# Swapping side chains in a nanobody against a DUF4326 protein

The target is a DUF4326 domain-containing protein from Pseudomonadota.

Target sequence: MTAPVRLQLSRRRGFDLQAHSRSLNGLAAVVVARPGRWGNPFRIGVDGDRATCVARFAARLEAQPHALDLTVLRGRNLACWCSLDGPCHADVLLARANA

Starting nanobody, numbered sequentially along the chain: EVQLLESGGGLVQPGGSLRLSCAASGFFLSFSTMSWVRQAPGKGPEWVSGISAFSGNTYYADSVQGRFTISRDNSKNTLYLQMNSLRAEDTAVYYCARLEPSDNLTKFEEGSILSRGQGTLVTVSS

Computed backbone of the complex, before any changes:
């Protein structure tokens, strides 16, 4: 049993997301960054700082549980551009998809 | 179905200690700004303490600073309030509250309460 984790995307030459993901814990990855369907619609600087935008994403998803089909994310690592040392909407998606 | 269930209240002598718990379901505490609010008999609600989303920075009302400690255990989705050196004026019903996200509020008493529980009674009496 392996817990899915958040991954950071890289523009570095040679970066292979799926290879990176599987080397960490054997799981495949899904990109949840904008402009995709799982992207955070709250924009830093417009809708608050980074933490507030992630908190607003969490609250929106709680209020509208059918807006996104999270079952396809279960058991998958989730990748976004956000640095791993701060909050990301991918953390919210991980928690809810694997709950 | 957001739920907040407070427990741990009771009768305690002045100078004593109690630990309040708030079990949360329907949302993740780590993604929320949480607070404790109390209401003494015949008085309006008073903000006691808060903890920020993610980083977990803690804030306290002057009346409880140094005596109360707010904390959370994200693995149990539970918020706590450790109350030490209790005084008669701490007698109140204590509520666990989830607040609206905001980066421009430095005090939790001005935020909107999104959810709160039924409360737990703390009585401090000799």
């Amino acid at each position: 049993m392996t817990a899915p984790v958040r991954l950071q995307l890289s523009r570095r030459r040679g970066f292979d997301l799926q290879a990176h993901s599987r080397s960490l814990n054997g799981l495949a990855a899904v990109v949840v960054a904008r402009p995709g369907r799982w992207g955070n619609p709250f924009r830093i600087g417009v809708d608050g700082d980074r933490a507030t935008c992630v908190a607003r994403f969490a609250a929106r998803l709680e209020a509208q549980p059918h807006a996104l089909d999270l079952t396809v994310l279960r058991g998958r690592n989730l990748a976004c551009w956000c640095s791993l040392d701060g909050p990301c909407h991918a953390d919210v998606l991980l928690a809810r998809a694997n709950a | 179905e957001v739920q907040l269930l407070e427990s741990g209240g009771g009768l305690v002598q002045p100078g004593g200690s109690l630990r309040l718990s708030c079990a949360a379901s329907g949302f993740f505490l780590s993604f929320s700004t949480m607070s404790w609010v109390r209401q003494a008999p015949g008085k309006g609600p008073e903000w006691v303490s808060g903890i920020s989303a993610f980083s977990g920075n803690t804030y306290y009302a002057d009346s409880v600073q140094g005596r109360f400690t707010i904390s959370r255990d994200n693995s149990k989705n539970t918020l706590y309030l450790q109350m030490n050196s209790l005084r008669a004026e701490d007698t109140a019903v204590y509520y666990c509250a989830r607040l609206e996200p905001s980066d421009n509020l430095t005090k939790f008493e001005e935020g909107s309460i999104l959810s709160r529980g039924q409360g737990t009674l703390v009585t401090v009496s000799s």

Every complex here is modeled, so structures and binding outcomes alike are predictions rather than measurements.

1. G26D, P101L and D103S go into the starting nanobody, our current lead. Its Gly26 grazes target Glu62 and Arg96, Pro101 rests against target Ala55 and Arg56, and Asp103 hydrogen-bonds to the backbone of target Asp49. The variant is predicted to be a far weaker binder. It has no reliable placement on the target, and the three effects cannot be separated.

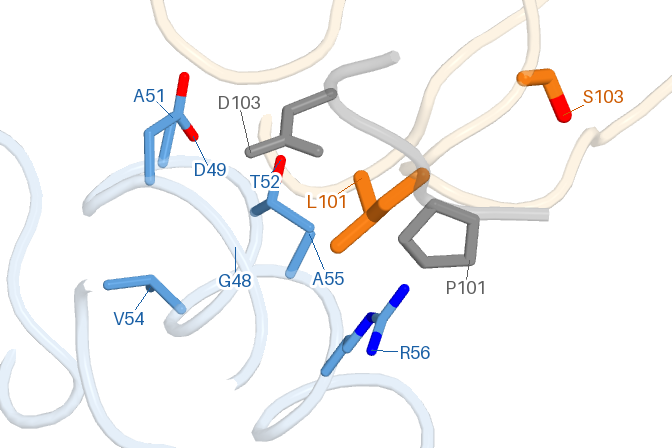
P101L and D103S overlaid on the earlier pose near target Asp49, Ala55 and Arg56, with old side chains gray, new ones orange and target residues blue. These views use one predicted model apiece and draw its polar contacts as dashes; the text goes by what most predictions agree on, which may be fewer bonds.

2. F28L replaces a CDR1 ring that lies against target Ala95 and Arg96. The nanobody ends up with worse predicted binding. Leucine only brushes Ala95, suggesting that it takes a broad, flat side chain to cover this piece of helix.

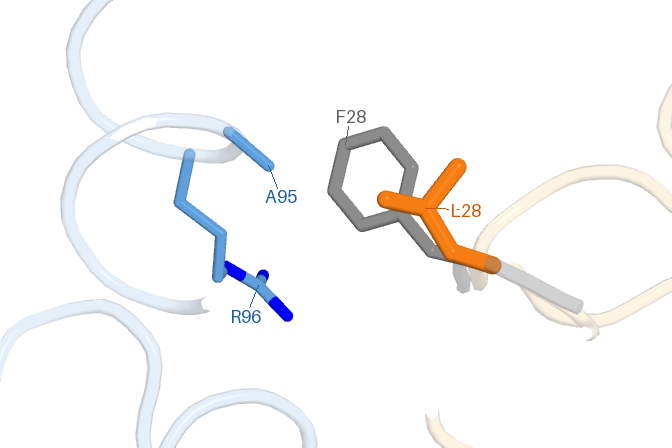
F28L beside target Ala95 and Arg96.

3. S55D in CDR2 joins S102D and L105I in CDR3. Of the old residues, only Ser102 reaches the target, lightly, at Thr52. With these swaps, the predicted verdict is severe impairment. No convincing complex emerges, perhaps because the added negative charges are unwelcome at a site that includes target Asp49.

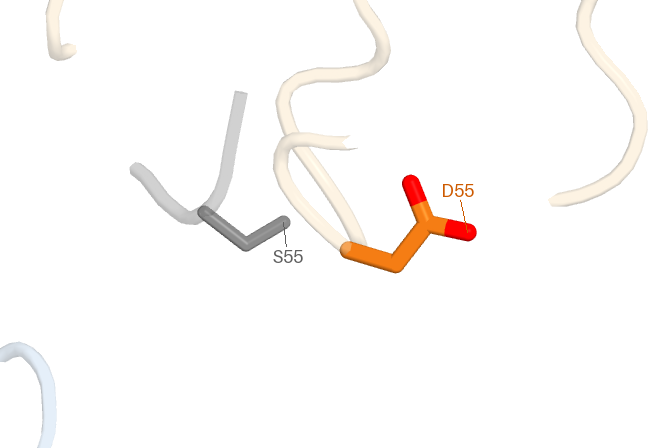
S55D overlaid on the earlier pose, with no target residue close enough to draw.

4. P101Y puts tyrosine where the current lead's CDR3 proline meets target Ala55 and Arg56. This variant is a much weaker binder in the prediction. Its position on the target is uncertain. Proline is compact and restrains the backbone, so tyrosine may both crowd the helix and loosen the loop.

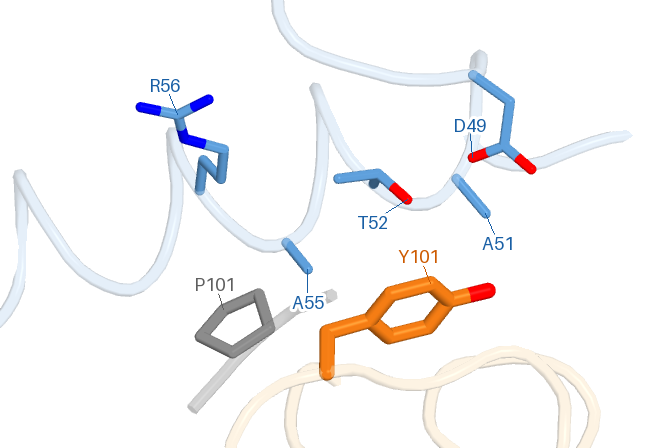
P101Y near target Thr52, Ala55 and Arg56.

5. G26R, F31I and P101Q change the peripheral glycine, the same proline, and a CDR1 ring nestled among target Ala58, Asp91, Val92 and Ala95. Modeled binding ends up far worse, with no dependable pose. Losing proline is a likely cause, though isoleucine may also fill the ring's space poorly.

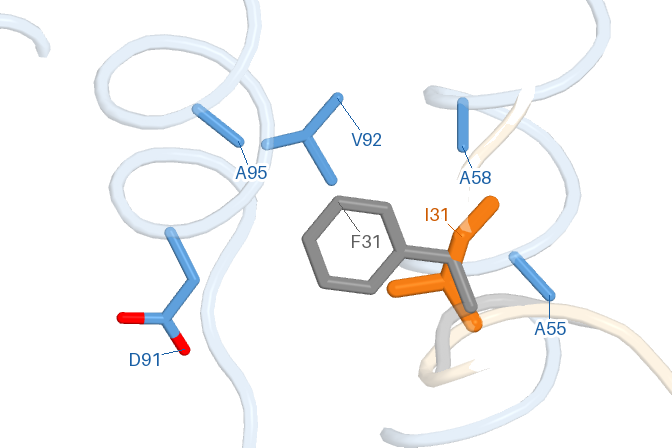
F31I overlaid on the earlier pose among target Ala58, Asp91, Val92 and Ala95.

6. L99F enlarges a CDR3 residue that has no lasting contact with the target. The predicted verdict is essentially no change. Phenylalanine finds no partner either, which probably explains the indifference, and the current lead keeps Leu99.

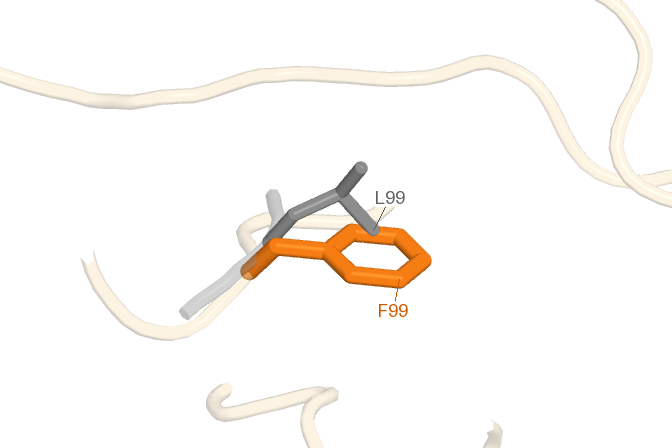
L99F, with no target residue within drawing range.

7. S30R and F54L alter a CDR1 serine that stays clear of the target and a CDR2 ring that covers target Ala51, Val54, Ala55 and Pro87. The variant is predicted to be the stronger binder and becomes the current lead. Leu54 gives up target Ala55 but keeps the rest, while Arg30 grazes target Asp91. Leucine may fit this nonpolar patch more comfortably, or arginine may add some charge attraction, but neither swap is tested alone.

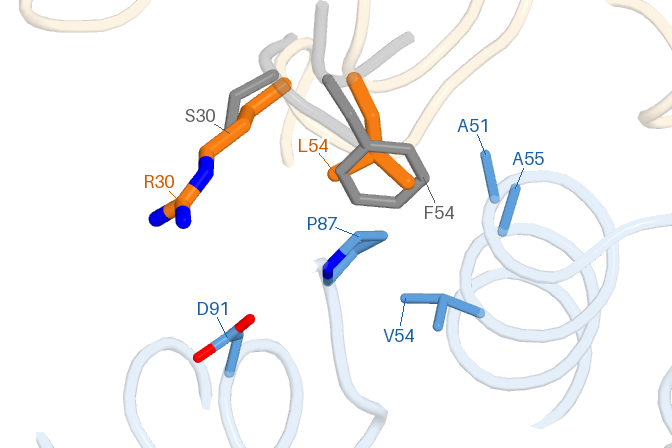
F54L and S30R with target Ala51, Val54, Ala55, Pro87 and Asp91.

8. P101Y returns on the updated lead, where the proline sits against target Ala55 and Arg56 and also makes a backbone hydrogen bond to the latter. Predicted binding again ends up far worse, without a trustworthy pose. The gains elsewhere apparently cannot offset tyrosine here.

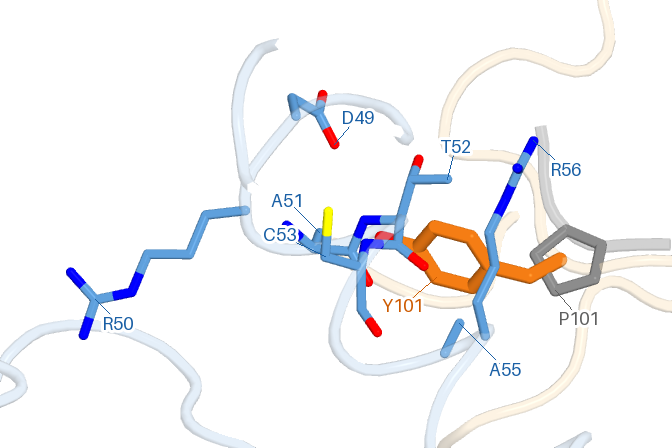
P101Y overlaid on the earlier pose near target Thr52, Ala55 and Arg56.

9. R30N and F31N replace the arginine near target Asp91 and the ring against target Ala58, Asp91, Val92 and Ala95. The computed verdict is a large loss of binding, and no clear docking arrangement remains. F31N is the likelier culprit, since a small polar amide is a poor match for alanine and valine.

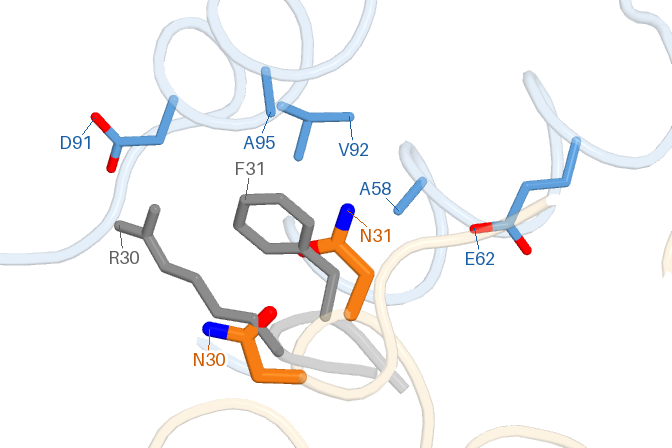
R30N and F31N overlaid on the earlier pose near target Ala58, Asp91, Val92 and Ala95.

10. R30H and D103Y change that arginine and the CDR3 aspartate, which now leans on target Gly48 and hydrogen-bonds to target Thr52 and the Asp49 backbone. The variant is predicted to be the weaker binder. Neither new residue holds a contact. Asp103's hydrogen bonds may be worth more than the cost of sitting near the negative charge of target Asp49.

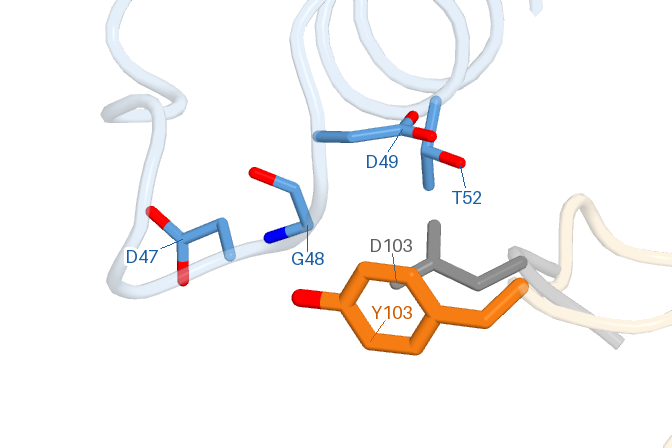
D103Y near target Gly48, Asp49 and Thr52.

11. L29V and T33V in CDR1 accompany S55T in CDR2, all at positions without a persistent target contact. The nanobody ends up binding better in the model, and all three swaps enter the current lead. Thr55 just reaches target Ala51, while the valines stay off the target. So small a change in contacts does not explain the gain.

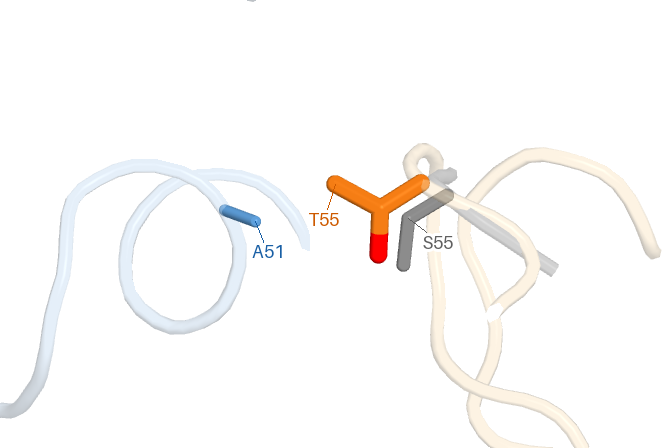
S55T beside target Ala51.

12. F28I puts a branched aliphatic side chain in place of the ring on target Ala95 and Arg96. The predicted verdict is impaired binding. Isoleucine merely skims target Glu62 and Ala95. As with leucine, being hydrophobic seems insufficient without the ring's shape and reach.

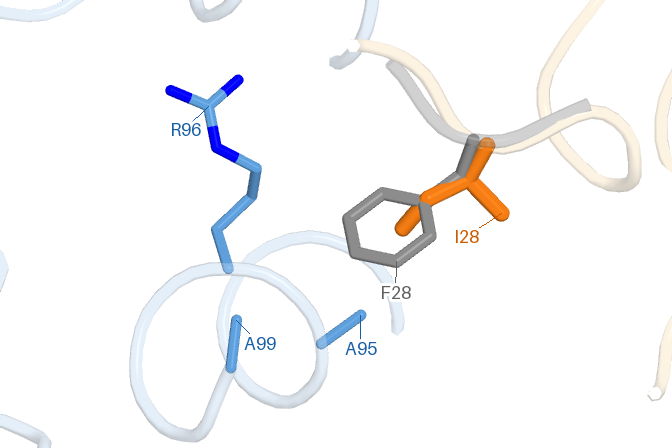
F28I near target Ala95, Arg96 and Ala99.

13. F27D and F28R introduce charges where the current lead's Phe27 meets target Glu62 and its Phe28 meets target Ala95 and Arg96. The variant is expected to be a far weaker binder, and the model cannot place it reliably. Repulsion is plausible, since each new residue would face a target residue of like charge.

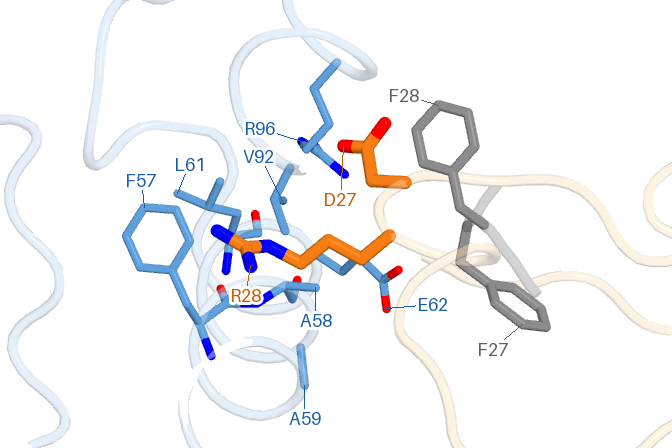
F27D and F28R overlaid on the earlier pose near target Glu62 and Arg96.

14. L105I, this time alone, reshapes a CDR3 residue with no regular target partner. Predicted binding ends up better, and the swap joins the current lead. Ile105 also stays off the target, but binder Ser102 gains a backbone hydrogen bond to target Thr52, and binder Asp103 settles against target Asp49. Branching closer to the backbone may favor a better loop shape. This also points to the aspartates as the problem in variant 3, although the background differed.

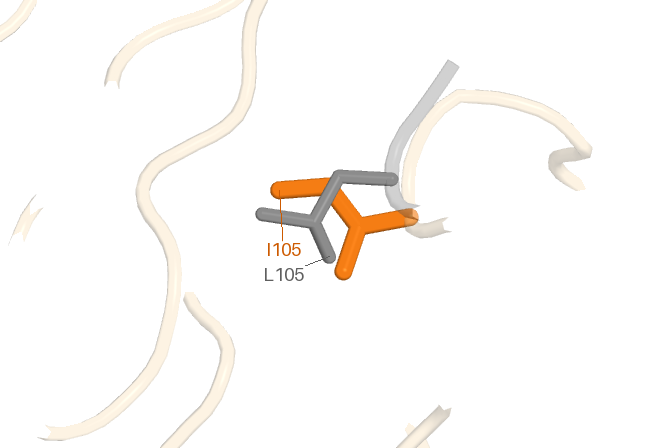
L105I, with no target residue near enough to show.

15. F28R by itself replaces the ring lying on target Ala95 and Arg96. The computed verdict is severe impairment. Arg28 keeps no stable contact, probably because it sacrifices the ring's packing while bringing a positive charge toward target Arg96.

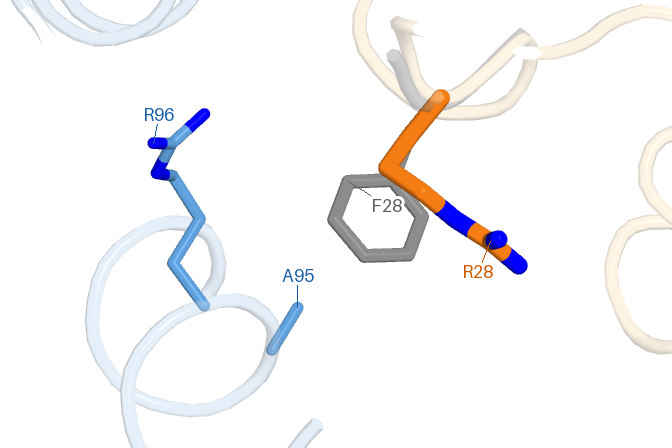
F28R with target Ala95 and Arg96.

16. P101H and D103N alter the proline on target Ala55 and Arg56 and the aspartate engaging target Gly48, Asp49 and Thr52. The variant is predicted to be a much weaker binder, with no credible pose. Asparagine removes the like-charge pairing with Asp49, but any benefit is swamped, as might be expected from the other variants lacking Pro101.

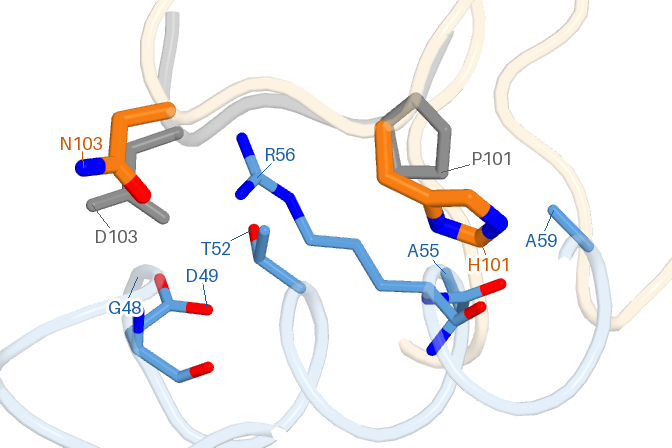
P101H and D103N overlaid on the earlier pose near target Asp49, Thr52, Ala55 and Arg56.

17. L54F, S102L and L114E come together. Binder Leu54 covers target Ala51, Val54 and Pro87, Ser102 has its backbone hydrogen bond to target Thr52, and Leu114 brushes target Ala59. Modeled binding ends up far worse. Phe54 shifts to target Pro87 and Asp91, Leu102 loses the hydrogen bond, and Glu114 holds no contact. Binder Phe27 also leaves target Glu62, suggesting a broad disturbance that cannot be pinned on one swap.

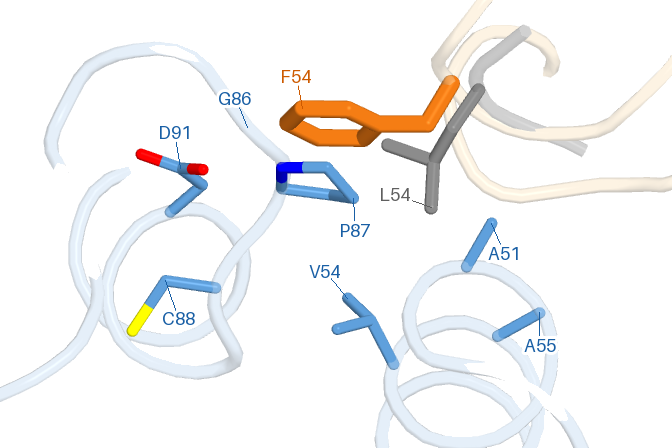
L54F among target Ala51, Val54, Pro87 and Asp91.

18. L99G, T106R and S112D change CDR3 residues that lack consistent target contacts. The predicted verdict is a steep drop in binding. The replacements stay off the target too, and binder Asp103 even gains a backbone hydrogen bond to target Thr52. The contacts do not explain the loss, though glycine or the new charges might unsettle the loop.

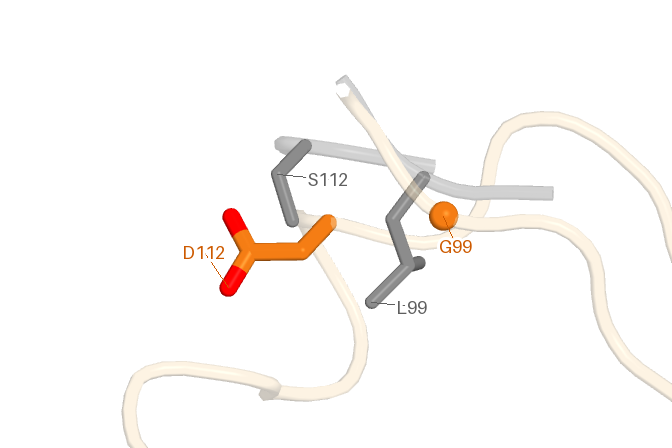
L99G and S112D, with no target residue close enough to appear.

19. F31Y and L54T add hydroxyl groups at the ring facing target Ala58, Asp91, Val92 and Ala95 and at the leucine facing target Ala51, Val54 and Pro87. The variant is a far weaker binder in the prediction, and its placement is unresolved. Burying a polar group against either mostly nonpolar patch could be costly.

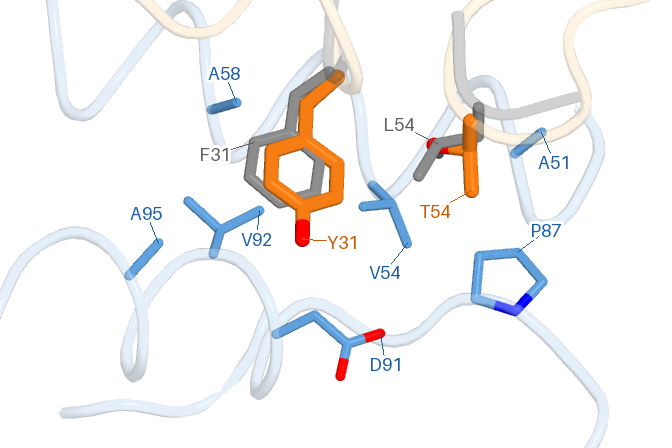
F31Y and L54T overlaid on the earlier pose near target Val54, Ala58, Pro87 and Val92.

The best design overall is variant 14, which carries L29V, S30R, T33V, F54L, S55T and L105I. It is predicted to bind far better than the starting nanobody, with a confidently modeled interface.

Final sequence: EVQLLESGGGLVQPGGSLRLSCAASGFFVRFSVMSWVRQAPGKGPEWVSGISALTGNTYYADSVQGRFTISRDNSKNTLYLQMNSLRAEDTAVYYCARLEPSDNITKFEEGSILSRGQGTLVTVSS

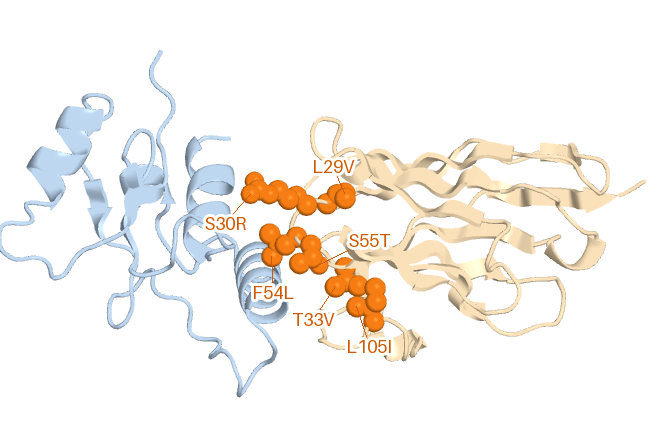
The whole final complex, with the target pale blue, the binder pale orange and side chains that differ from the start as orange spheres.

The predictions favor a binder that covers this target's helices with nonpolar side chains. In CDR1, that means Phe27 on target Glu62, Phe28 on target Ala95 and Arg96, and Phe31 among target Ala58, Asp91, Val92 and Ala95. The case for a ring is clearest at position 28, where single swaps test it. In CDR2, Leu54 suits the patch formed by target Ala51, Val54 and Pro87.

In CDR3, the models favor compact Pro101 against target Ala55 and Arg56, with Ser102 and Asp103 hydrogen-bonding around target Thr52 and Asp49. Ile105 appears to help indirectly. Binder Arg98, never varied, supplies a salt bridge to target Glu62.

The predictions argue most directly against tyrosine at binder position 101 and against leucine, isoleucine or especially arginine at 28. Less certainly, because the swaps came in groups, they discourage other replacements of Pro101, giving up Asp103, polar side chains at 31 and 54, and new negative charges in the loops.